# Nanobody design against a bacterial DUF2132 protein

The starting design is a nanobody that lies across an acidic stretch of its target, a bacterial DUF2132 domain-containing protein, holding on through CDR2 and CDR3. All structures here are computed, so every effect on binding is a prediction rather than a measurement.

Target sequence: MEQNSKDPLHGKRLDAILEELVDYYHGFEELGKQINIRCFNENPSINSSLKFLRKTDWARKKVESLYLYVLRQKKKKGLL

Starting nanobody: QVQLVESGGGLVQAGGSLRLSCAASESISSFYRMGWFRQAPGPEREFVATIRISRDRTYYRNSVKGRFTISRDNAKNTVYLQMNNMKPEDTAVYYCAASRGPGGIRVRWFQYWGQGTQVTVSS

Predicted complex (target, then binder):
């Protein structure tokens, strides 16, 4: 869990985060290389991945951390 | 069954242009992603360009970026590949492909394929 007293993802919906990650990596194949979990690598879908992430705190934290990384990369490339 | 039909292939001189078309037998809005692949002599089809249908988001292999443009016309159920400044290394059979899911852009993620159209670039 994030130890920062300010959460940079406060109010950000998990489904929106996942959709943006899937778009950034051009699909679950590349996303699954970043976060090696079964729901990203075996018959992946947005709905099945959300179901798993909502009940699996460690996986959700990895997704949130990757999202913050992607935001930094977009700022470096001028895409934000 | 879904049918994809490519057209527009042929012989072109280096530096020239060709436009490929891929007509689908159903509404292309039913697909998540469509794209173009190509195969020169050798065992594998290589990625050329894709378009995410609902978001009009495109992605290109590096060697064609800036020269090739993928686009679509929903009313005609057709995806296009405009190929400019063509080079001999672009010579290949070009295949249209479609996917209903968000798995990725490798060949294995595409369920529907055209028969291919030959593109030959002479020097």
């Amino acid at each position: 869990m994030e130890q920062n007293s300010k959460d940079p993802l406060h109010g950000k919906r998990l489904d929106a985060i996942l959709e943006e990650l899937v778009d950034y990596y051009h699909g679950f194949e590349e996303l699954g290389k970043q976060i090696n979990i079964r729901c990203f690598n075996e018959n992946p879908s947005i709905n099945s991945s959300l179901k798993f992430l909502r009940k699996t705190d460690w996986a959700r934290k990895k997704v949130e951390s990757l999202y913050l990384y992607v935001l930094r990369q977009k700022k470096k490339k001028g895409l934000l | 069954q879904v049918q994809l039909v490519e057209s527009g292939g042929g012989l072109v001189q280096a530096g020239g242009s060709l436009r490929l078309s891929c007509a689908a037998s159903e509404s292309i809005s039913s697909f998540y992603r469509m794209g173009w692949f190509r195969q020169a002599p050798g065992p594998e089809r290589e990625f050329v360009a894709t378009i995410r249908i609902s978001r009009d988001r495109t992605y290109y292999r590096n060697s064609v970026k800036g020269r090739f443009t993928i686009s679509r016309d929903n009313a005609k159920n057709t995806v296009y590949l405009q190929m400019n400044n063509m080079k001999p290394e672009d010579t290949a059979v070009y295949y249209c492909a479609a996917s209903r899911g968000p798995g990725g852009i490798r060949v294995r993620w595409f369920q529907y394929w055209g028969q291919g159209t030959q593109v030959t670039v002479s020097s």

Numbering is sequential along each chain, not by an antibody scheme. In CDR2, Arg52, Arg55 and Arg57 form salt bridges to the target's Asp23, with Arg52 also reaching Glu19, while Tyr59 rests on the target's His26. In CDR3, Pro102 and Gly103 hydrogen-bond to the target backbone at Phe28 and Glu29, and Arg106 and Trp109 engage Glu29. Each step mutates the template, meaning the best nanobody so far.

Step 1. Tyrosine 59 to tryptophan, with proline 102 to leucine: probably a worse binder. In the template, Tyr59 lies against the target's His26 and Pro102 against Phe28. Both replacements are larger, and leucine frees a backbone that proline restrains. The variant has no reliable placement on the target, so neither explanation can be checked. The template stays.

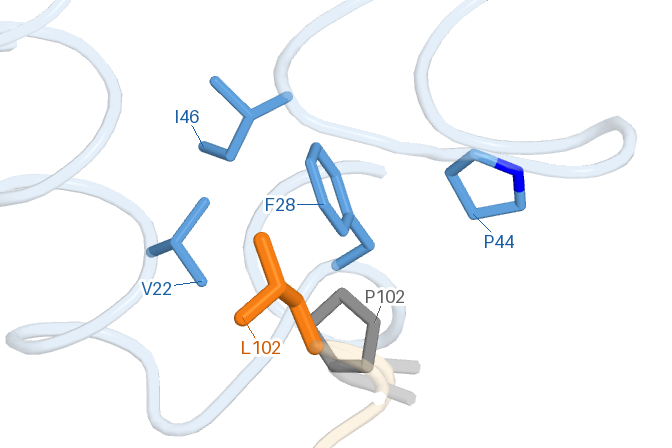
Proline 102 to leucine near target Val22, Phe28, Pro44 and Ile46, with the old side chain gray, the new one orange and target residues blue. Only one of the repeated predictions is pictured each time, with dashes for its possible hydrogen bonds; the text counts only contacts that most of the models share.

Step 2. For arginine 57 to glutamate and tyrosine 59 to glycine, the model expects binding to fall sharply. No trustworthy pose emerges. Glutamate would put a negative charge where Arg57 pairs with the target's Asp23, and glycine removes the ring that covers His26. Either could be costly, and neither is kept.

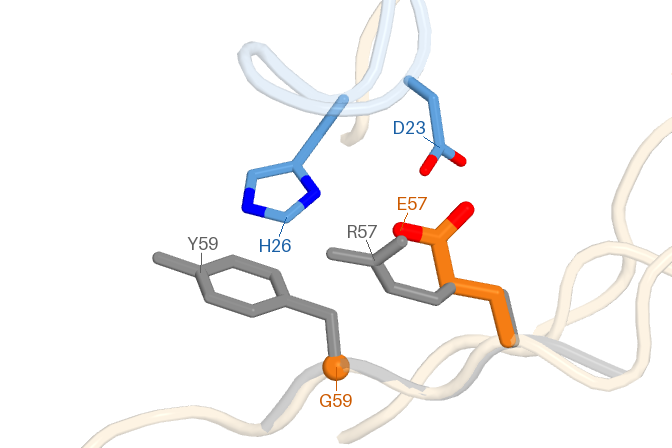
Arginine 57 to glutamate and tyrosine 59 to glycine, laid onto the earlier pose beside target Asp23 and His26.

Step 3. Put simply, arginine 57 to histidine plus glycine 103 to lysine is predicted to make the nanobody stick more tightly. His57 gives up the salt bridge to the target's Asp23 but still packs against it. Lys103 keeps the backbone hydrogen bonds to Phe28 and Glu29 and adds a side chain that lies on the target's Pro44. The binder's Arg55 also gains a salt bridge to Glu19. The added packing may help, though the mutations are not tested apart. This becomes the template.

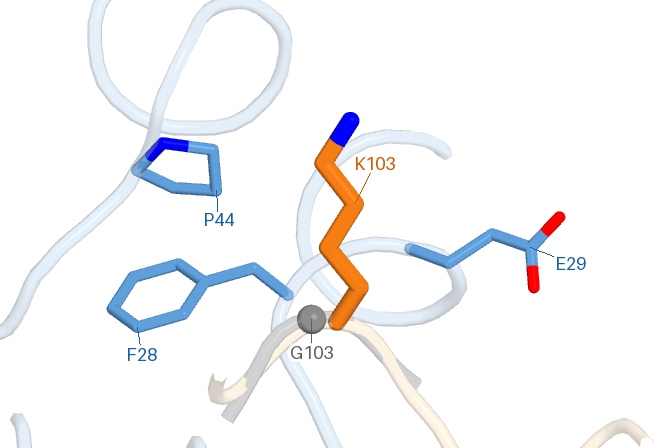
Glycine 103 to lysine, with target Phe28, Glu29 and Pro44.

Step 4. Assessing arginine 55 to lysine with tyrosine 59 to lysine suggests much poorer binding. The template's Arg55 bridges the target's Glu19 and Asp23, and lysine at least preserves its charge. At position 59, a flexible, charged chain replaces the flat ring against His26, which looks the more disruptive change. The variant cannot be placed with confidence, so that remains an inference. The template stands.

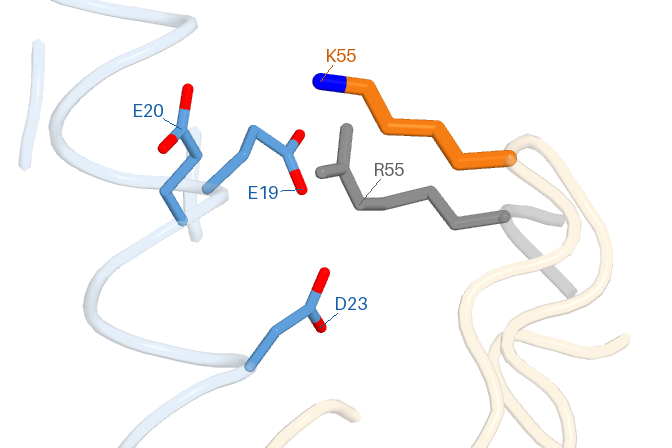
Arginine 55 to lysine, with target Glu19, Glu20 and Asp23.

Step 5. Glycine 101 to serine and arginine 106 to lysine, both in CDR3, are predicted to strengthen binding. Position 101 has no lasting target contact before or after. Lys106 moves the salt bridge from the target's Glu29 to Glu30, although it also comes near the like-charged Lys33. The binder's Pro102 now reaches Pro44. Serine may steady the loop, or the new charge pairing may suit it; the two effects cannot be separated. Both mutations enter the template.

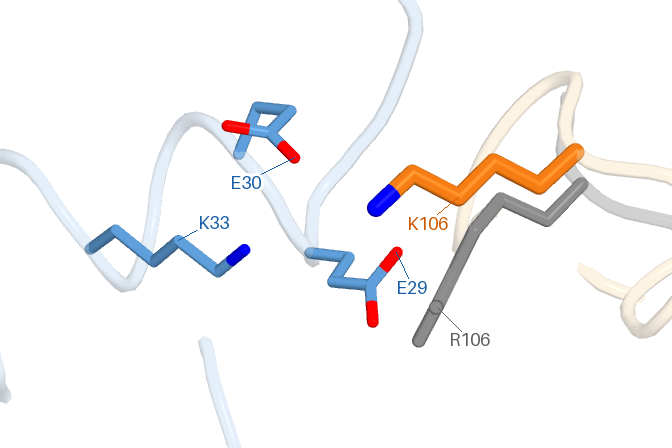
Arginine 106 to lysine, with target Glu29, Glu30 and Lys33.

Step 6. Proline 102 to tyrosine, with lysine 103 to asparagine: likely a weaker binder. The backbone hydrogen bonds survive, Asn103 still meets the target's Pro44, and Tyr102 extends its packing to Ser45 and Ile46. The binder's Lys106 loses its Glu30 bridge and leans on Glu29. Touching more of the target does not ensure a better fit, and these contacts do not clearly explain the decline. The pair is dropped.

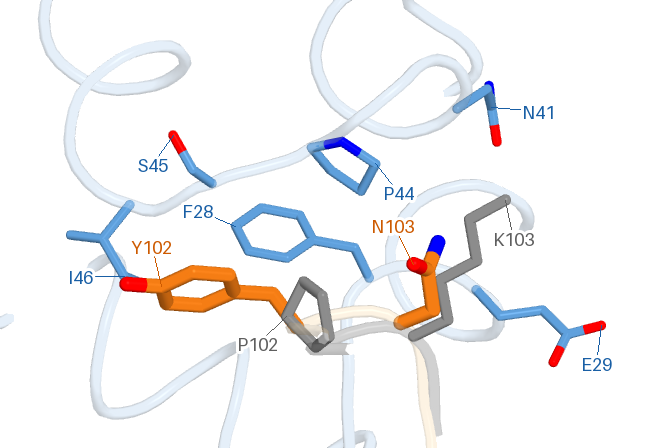
Proline 102 to tyrosine and lysine 103 to asparagine, with target Phe28, Glu29, Asn41, Pro44, Ser45 and Ile46.

Step 7. For arginine 55 to glycine, the model expects binding to hold about level. This CDR2 position loses its packing on the target's Glu19 and its salt bridges to Glu19 and Asp23. Exposed salt bridges often contribute little, since water competes for the charges, and the binder's Arg52 already serves the same acids. With no gain, the template keeps Arg55.

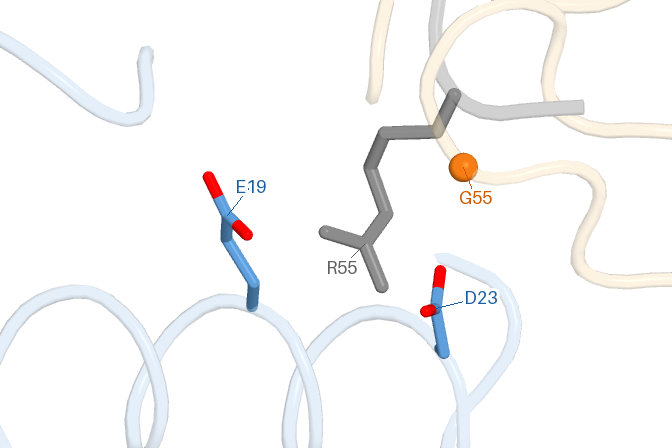
Arginine 55 to glycine, with target Glu19 and Asp23.

Step 8. Histidine 57 to serine plus tryptophan 109 to tyrosine should, by prediction, leave the nanobody sticking much as before. Ser57 still packs on the target's Asp23. Tyr109, another aromatic hydrogen-bond donor, packs against and bonds to Glu29 as tryptophan does. The binder's Arg55 lets go of its Glu19 bridge, Lys106 of Glu30, and Pro102 of Pro44, with little apparent net cost. The template is unchanged.

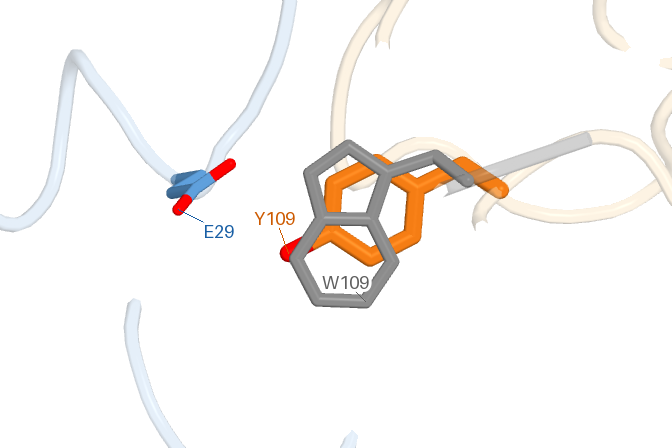
Tryptophan 109 to tyrosine, with target Glu29.

Step 9. Evaluating tyrosine 59 to leucine with arginine 108 to serine points to poorer binding. In this template, Tyr59 both packs on and hydrogen-bonds to the target's His26, and leucine keeps only the packing. Arg108 in CDR3 forms a salt bridge with Glu29 that serine cannot replace. The Lys106 bridge to Glu30 also goes. Losing the ring, the charge or both could account for the result, and neither mutation is retained.

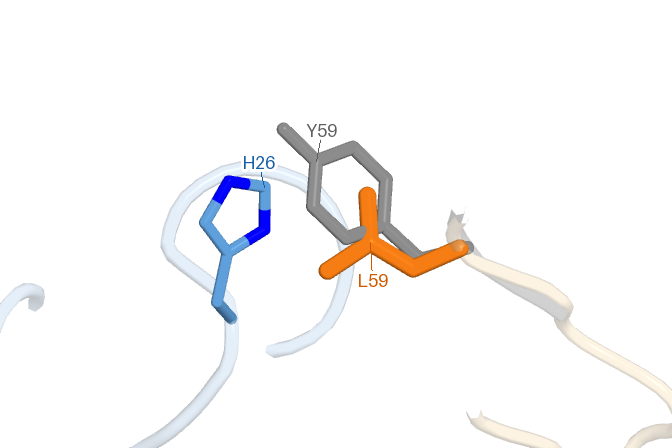
Tyrosine 59 to leucine, with target His26.

Step 10. Tyrosine 32 to glutamate and tyrosine 59 to phenylalanine are predicted to weaken binding greatly. Tyr32, in CDR1, only grazes the target's Val22, and Glu32 makes no stable contact. Phe59 stays on His26 without the hydrogen bond, and the binder's Pro102 slips off Pro44. These small losses hardly match so large a drop. Glutamate may be repelled by the acidic target, or the aromatic ring at 32 may support the binder's loops. The template stays.

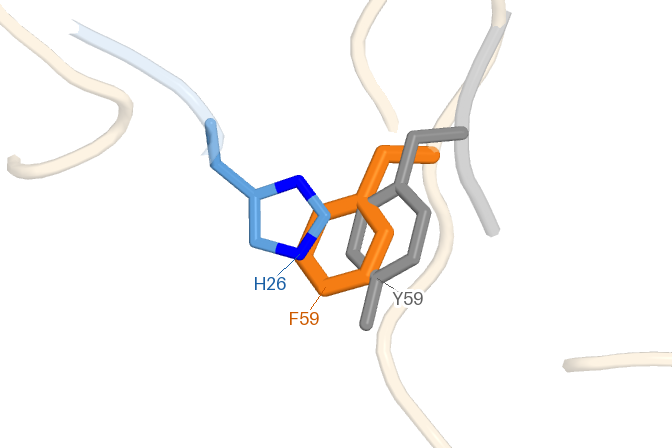
Tyrosine 59 to phenylalanine, with target His26.

Step 11. Arginine 52 to tyrosine, with tyrosine 59 to phenylalanine: probably a far worse binder. Tyr52 lies against the target's Asp23 but cannot reproduce arginine's salt bridges to Glu19 and Asp23. Phe59 again keeps its packing on His26 and loses the hydrogen bond, and Pro102 again leaves Pro44. Removing a positive charge that spans neighboring acids on the target helix is a plausible cause. The variant is set aside.

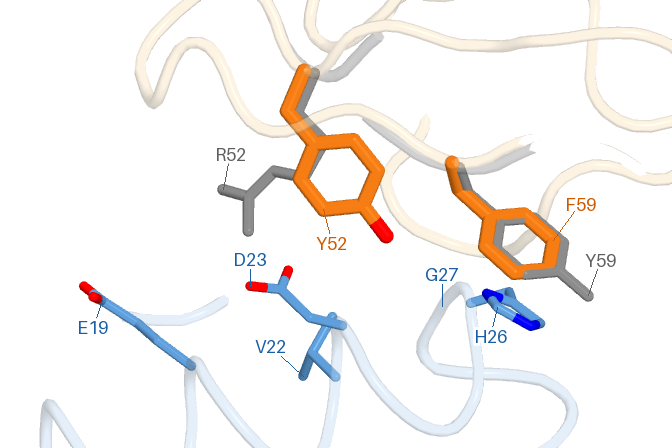
Arginine 52 to tyrosine and tyrosine 59 to phenylalanine, with target Glu19, Val22, Asp23, His26 and Gly27.

Step 12. For arginine 52 to glutamate and glycine 104 to proline, the model expects a steep fall in binding. It finds no dependable pose. Glu52 would face the target's Glu19 and Asp23 with the same charge. Proline would constrain CDR3 where Gly104 brushes past the target's His26 and Gly27. Both are credible liabilities, and neither is carried forward.

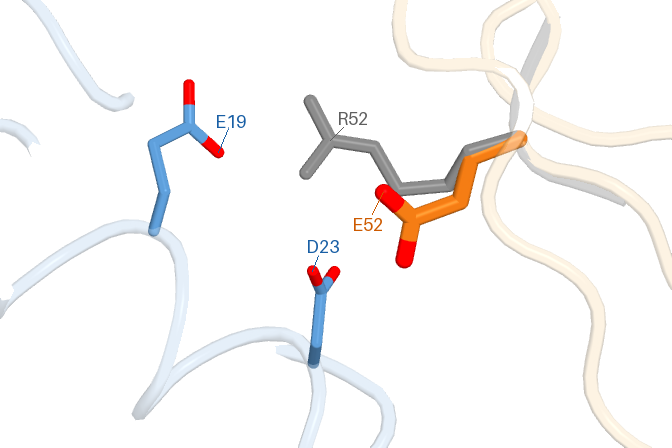
Arginine 52 to glutamate, laid onto the earlier pose beside target Glu19 and Asp23.

Step 13. In short, arginine 52 to proline plus proline 102 to valine is expected to loosen the nanobody's grip. Pro52 makes only a glancing contact with the target's Asp23, and its salt bridges are gone. The binder's Arg55 also leaves Glu19, and Lys106 loses Glu30. Val102 preserves the backbone bond to Phe28 and the packing on Phe28 and Pro44, so position 52 is the likelier source of the loss. The template stands.

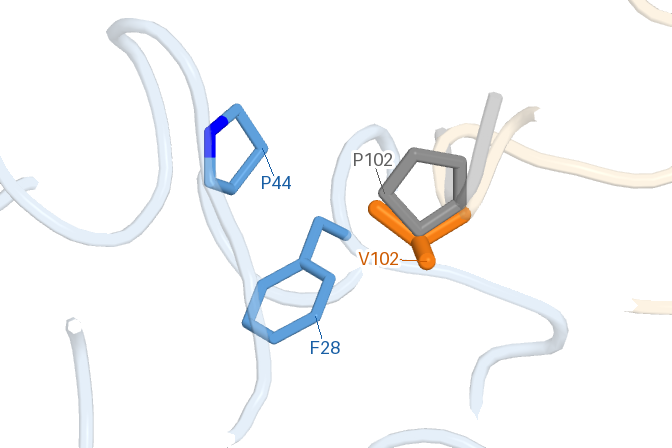
Proline 102 to valine, with target Phe28 and Pro44.

Step 14. Modeling glycine 104 to asparagine suggests much poorer binding. Where glycine skims the target's His26 and Gly27, Asn104 packs against Glu29 and hydrogen-bonds to it, while the binder's Pro102 loses Pro44. This single mutation is costly despite its new contacts. The loop may need glycine's small size or its unusual backbone angles here, which would also fit the proline variant in step 12. Gly104 remains.

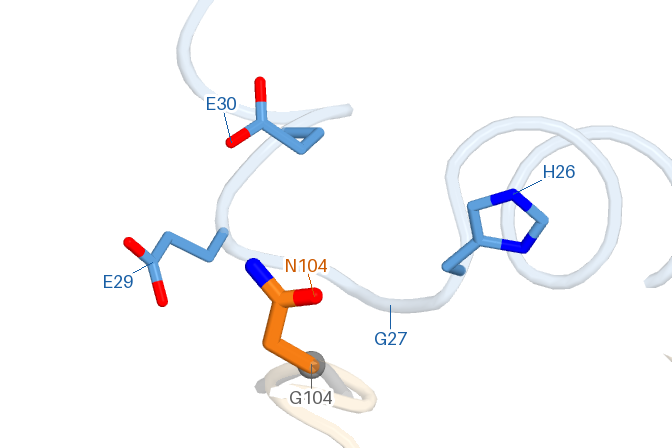
Glycine 104 to asparagine, with target His26, Gly27, Glu29 and Glu30.

Step 15. Tyrosine 59 to phenylalanine, on its own, is predicted to leave binding about as it is. The ring still packs on the target's His26, and the hydroxyl's hydrogen bond appears dispensable. This points to Glu32 and Tyr52 as the main causes of the large losses in steps 10 and 11. The template keeps Tyr59.

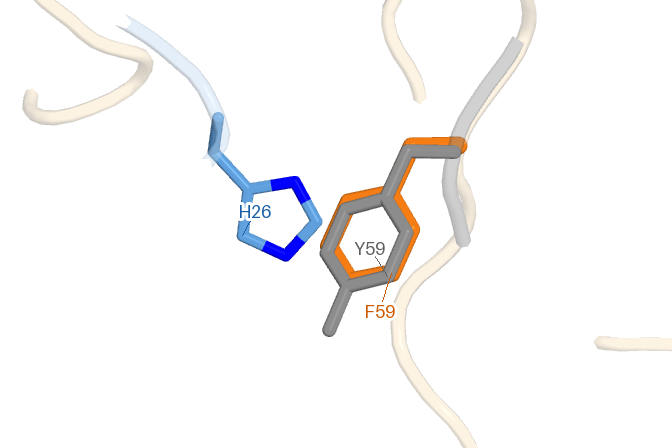
Tyrosine 59 to phenylalanine, with target His26.

Step 16. Arginine 55 to serine, with isoleucine 105 to leucine: probably a poorer binder. Ser55 loses hold of the target's Glu19 and Asp23, Leu105 packs on His26 as isoleucine does, and the Lys106 bridge to Glu30 disappears. Since glycine is tolerated at 55, the missing arginine is an unconvincing explanation. Isoleucine's branched shape may matter in CDR3, or serine may suit CDR2 less well than glycine. Neither mutation is adopted.

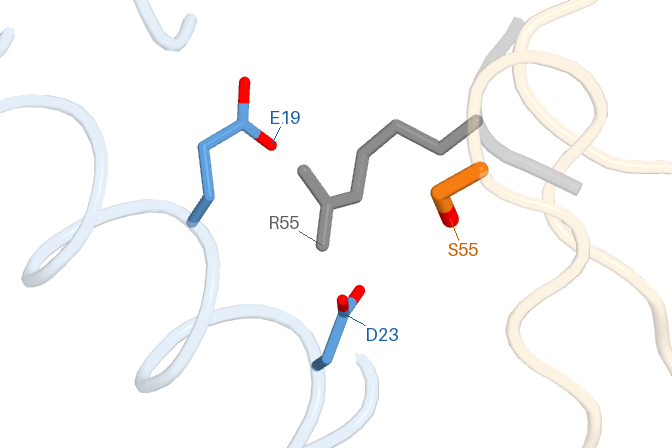
Arginine 55 to serine, with target Glu19 and Asp23.

Step 17. For lysine 103 to methionine, the model expects binding to rise. Met103 keeps the backbone bonds to the target's Phe28 and Glu29 and the contact with Pro44, and it now packs on Phe28 and Glu29 too. The gain comes even though the binder's Pro102 leaves Pro44 and Lys106 loses its Glu30 bridge. A long, uncharged side chain probably settles onto this partly nonpolar patch more easily than one with a charged tip. Met103 joins the template.

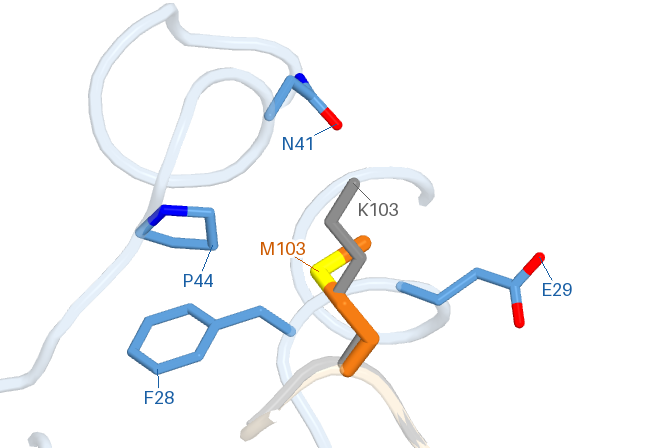
Lysine 103 to methionine, with target Phe28, Glu29, Asn41 and Pro44.

Step 18. Put simply, tyrosine 32 to phenylalanine plus proline 102 to glutamine is predicted to tighten the nanobody's hold. Phe32 trades a faint contact with the target's Val22 for packing on Ile46. Gln102 retains the backbone bond and packing at Phe28, adds packing on Ser45, and hydrogen-bonds to the backbone of Ile46. The binder's Arg33 gains a hydrogen bond to the His26 backbone, while Arg55 packs on Asp23 and loses its Glu19 bridge. The nonpolar ring and polar amide seem to complement each other around Ile46, though neither is tested alone. Both are kept.

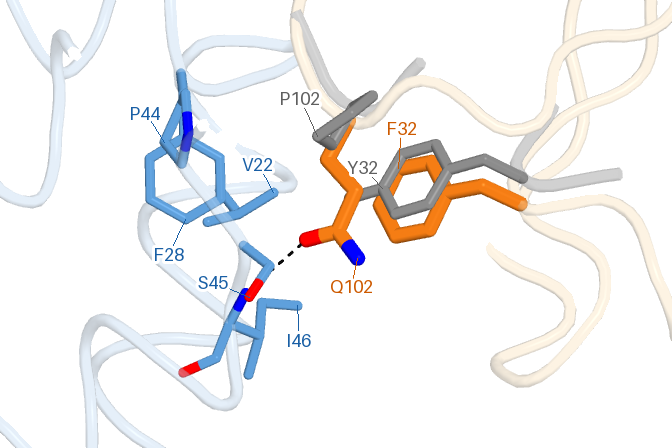
Tyrosine 32 to phenylalanine and proline 102 to glutamine, with target Val22, Phe28, Pro44, Ser45 and Ile46.

The design from step 18 is the best overall, with a confidently modeled interface and predicted binding far better than at the start. It differs from the starting nanobody at Phe32, His57, Ser101, Gln102, Met103 and Lys106.

Final nanobody: QVQLVESGGGLVQAGGSLRLSCAASESISSFFRMGWFRQAPGPEREFVATIRISRDHTYYRNSVKGRFTISRDNAKNTVYLQMNNMKPEDTAVYYCAASRSQMGIKVRWFQYWGQGTQVTVSS

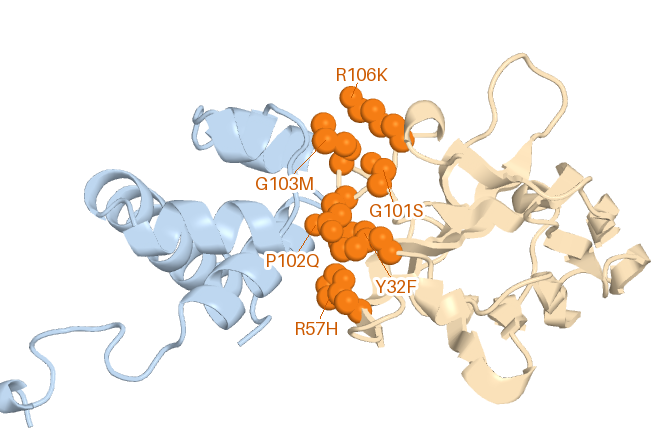
The whole final complex, with the target pale blue, the binder pale orange and the side chains that differ from the start as orange spheres.

On this target, the predictions favor well-placed positive charge against the acids. Arg52, spanning the target's Glu19 and Asp23, appears to matter most, as every variant replacing it fares worse. Positions 55 and 57 can do without arginine. The target's Glu29 is met by Lys106, Arg108 and an aromatic hydrogen-bond donor at 109, whereas the salt bridge to Glu30 proves dispensable. Its His26 suits a tyrosine or phenylalanine ring at binder position 59, alongside Ile105.

The predictions also favor a CDR3 that pairs its backbone with the target's Phe28 and Glu29, with methionine at 103 reaching Pro44 and glycine retained at 104. The target's Ile46 is best served by phenylalanine at 32 together with glutamine at 102. They disfavor glutamate at binder positions 32, 52 and 57, and the loss of the ring at 59, though these changes are seen only in combinations. Extra contacts are not enough, since an added side chain at 104 gains some and still sharply lowers predicted binding.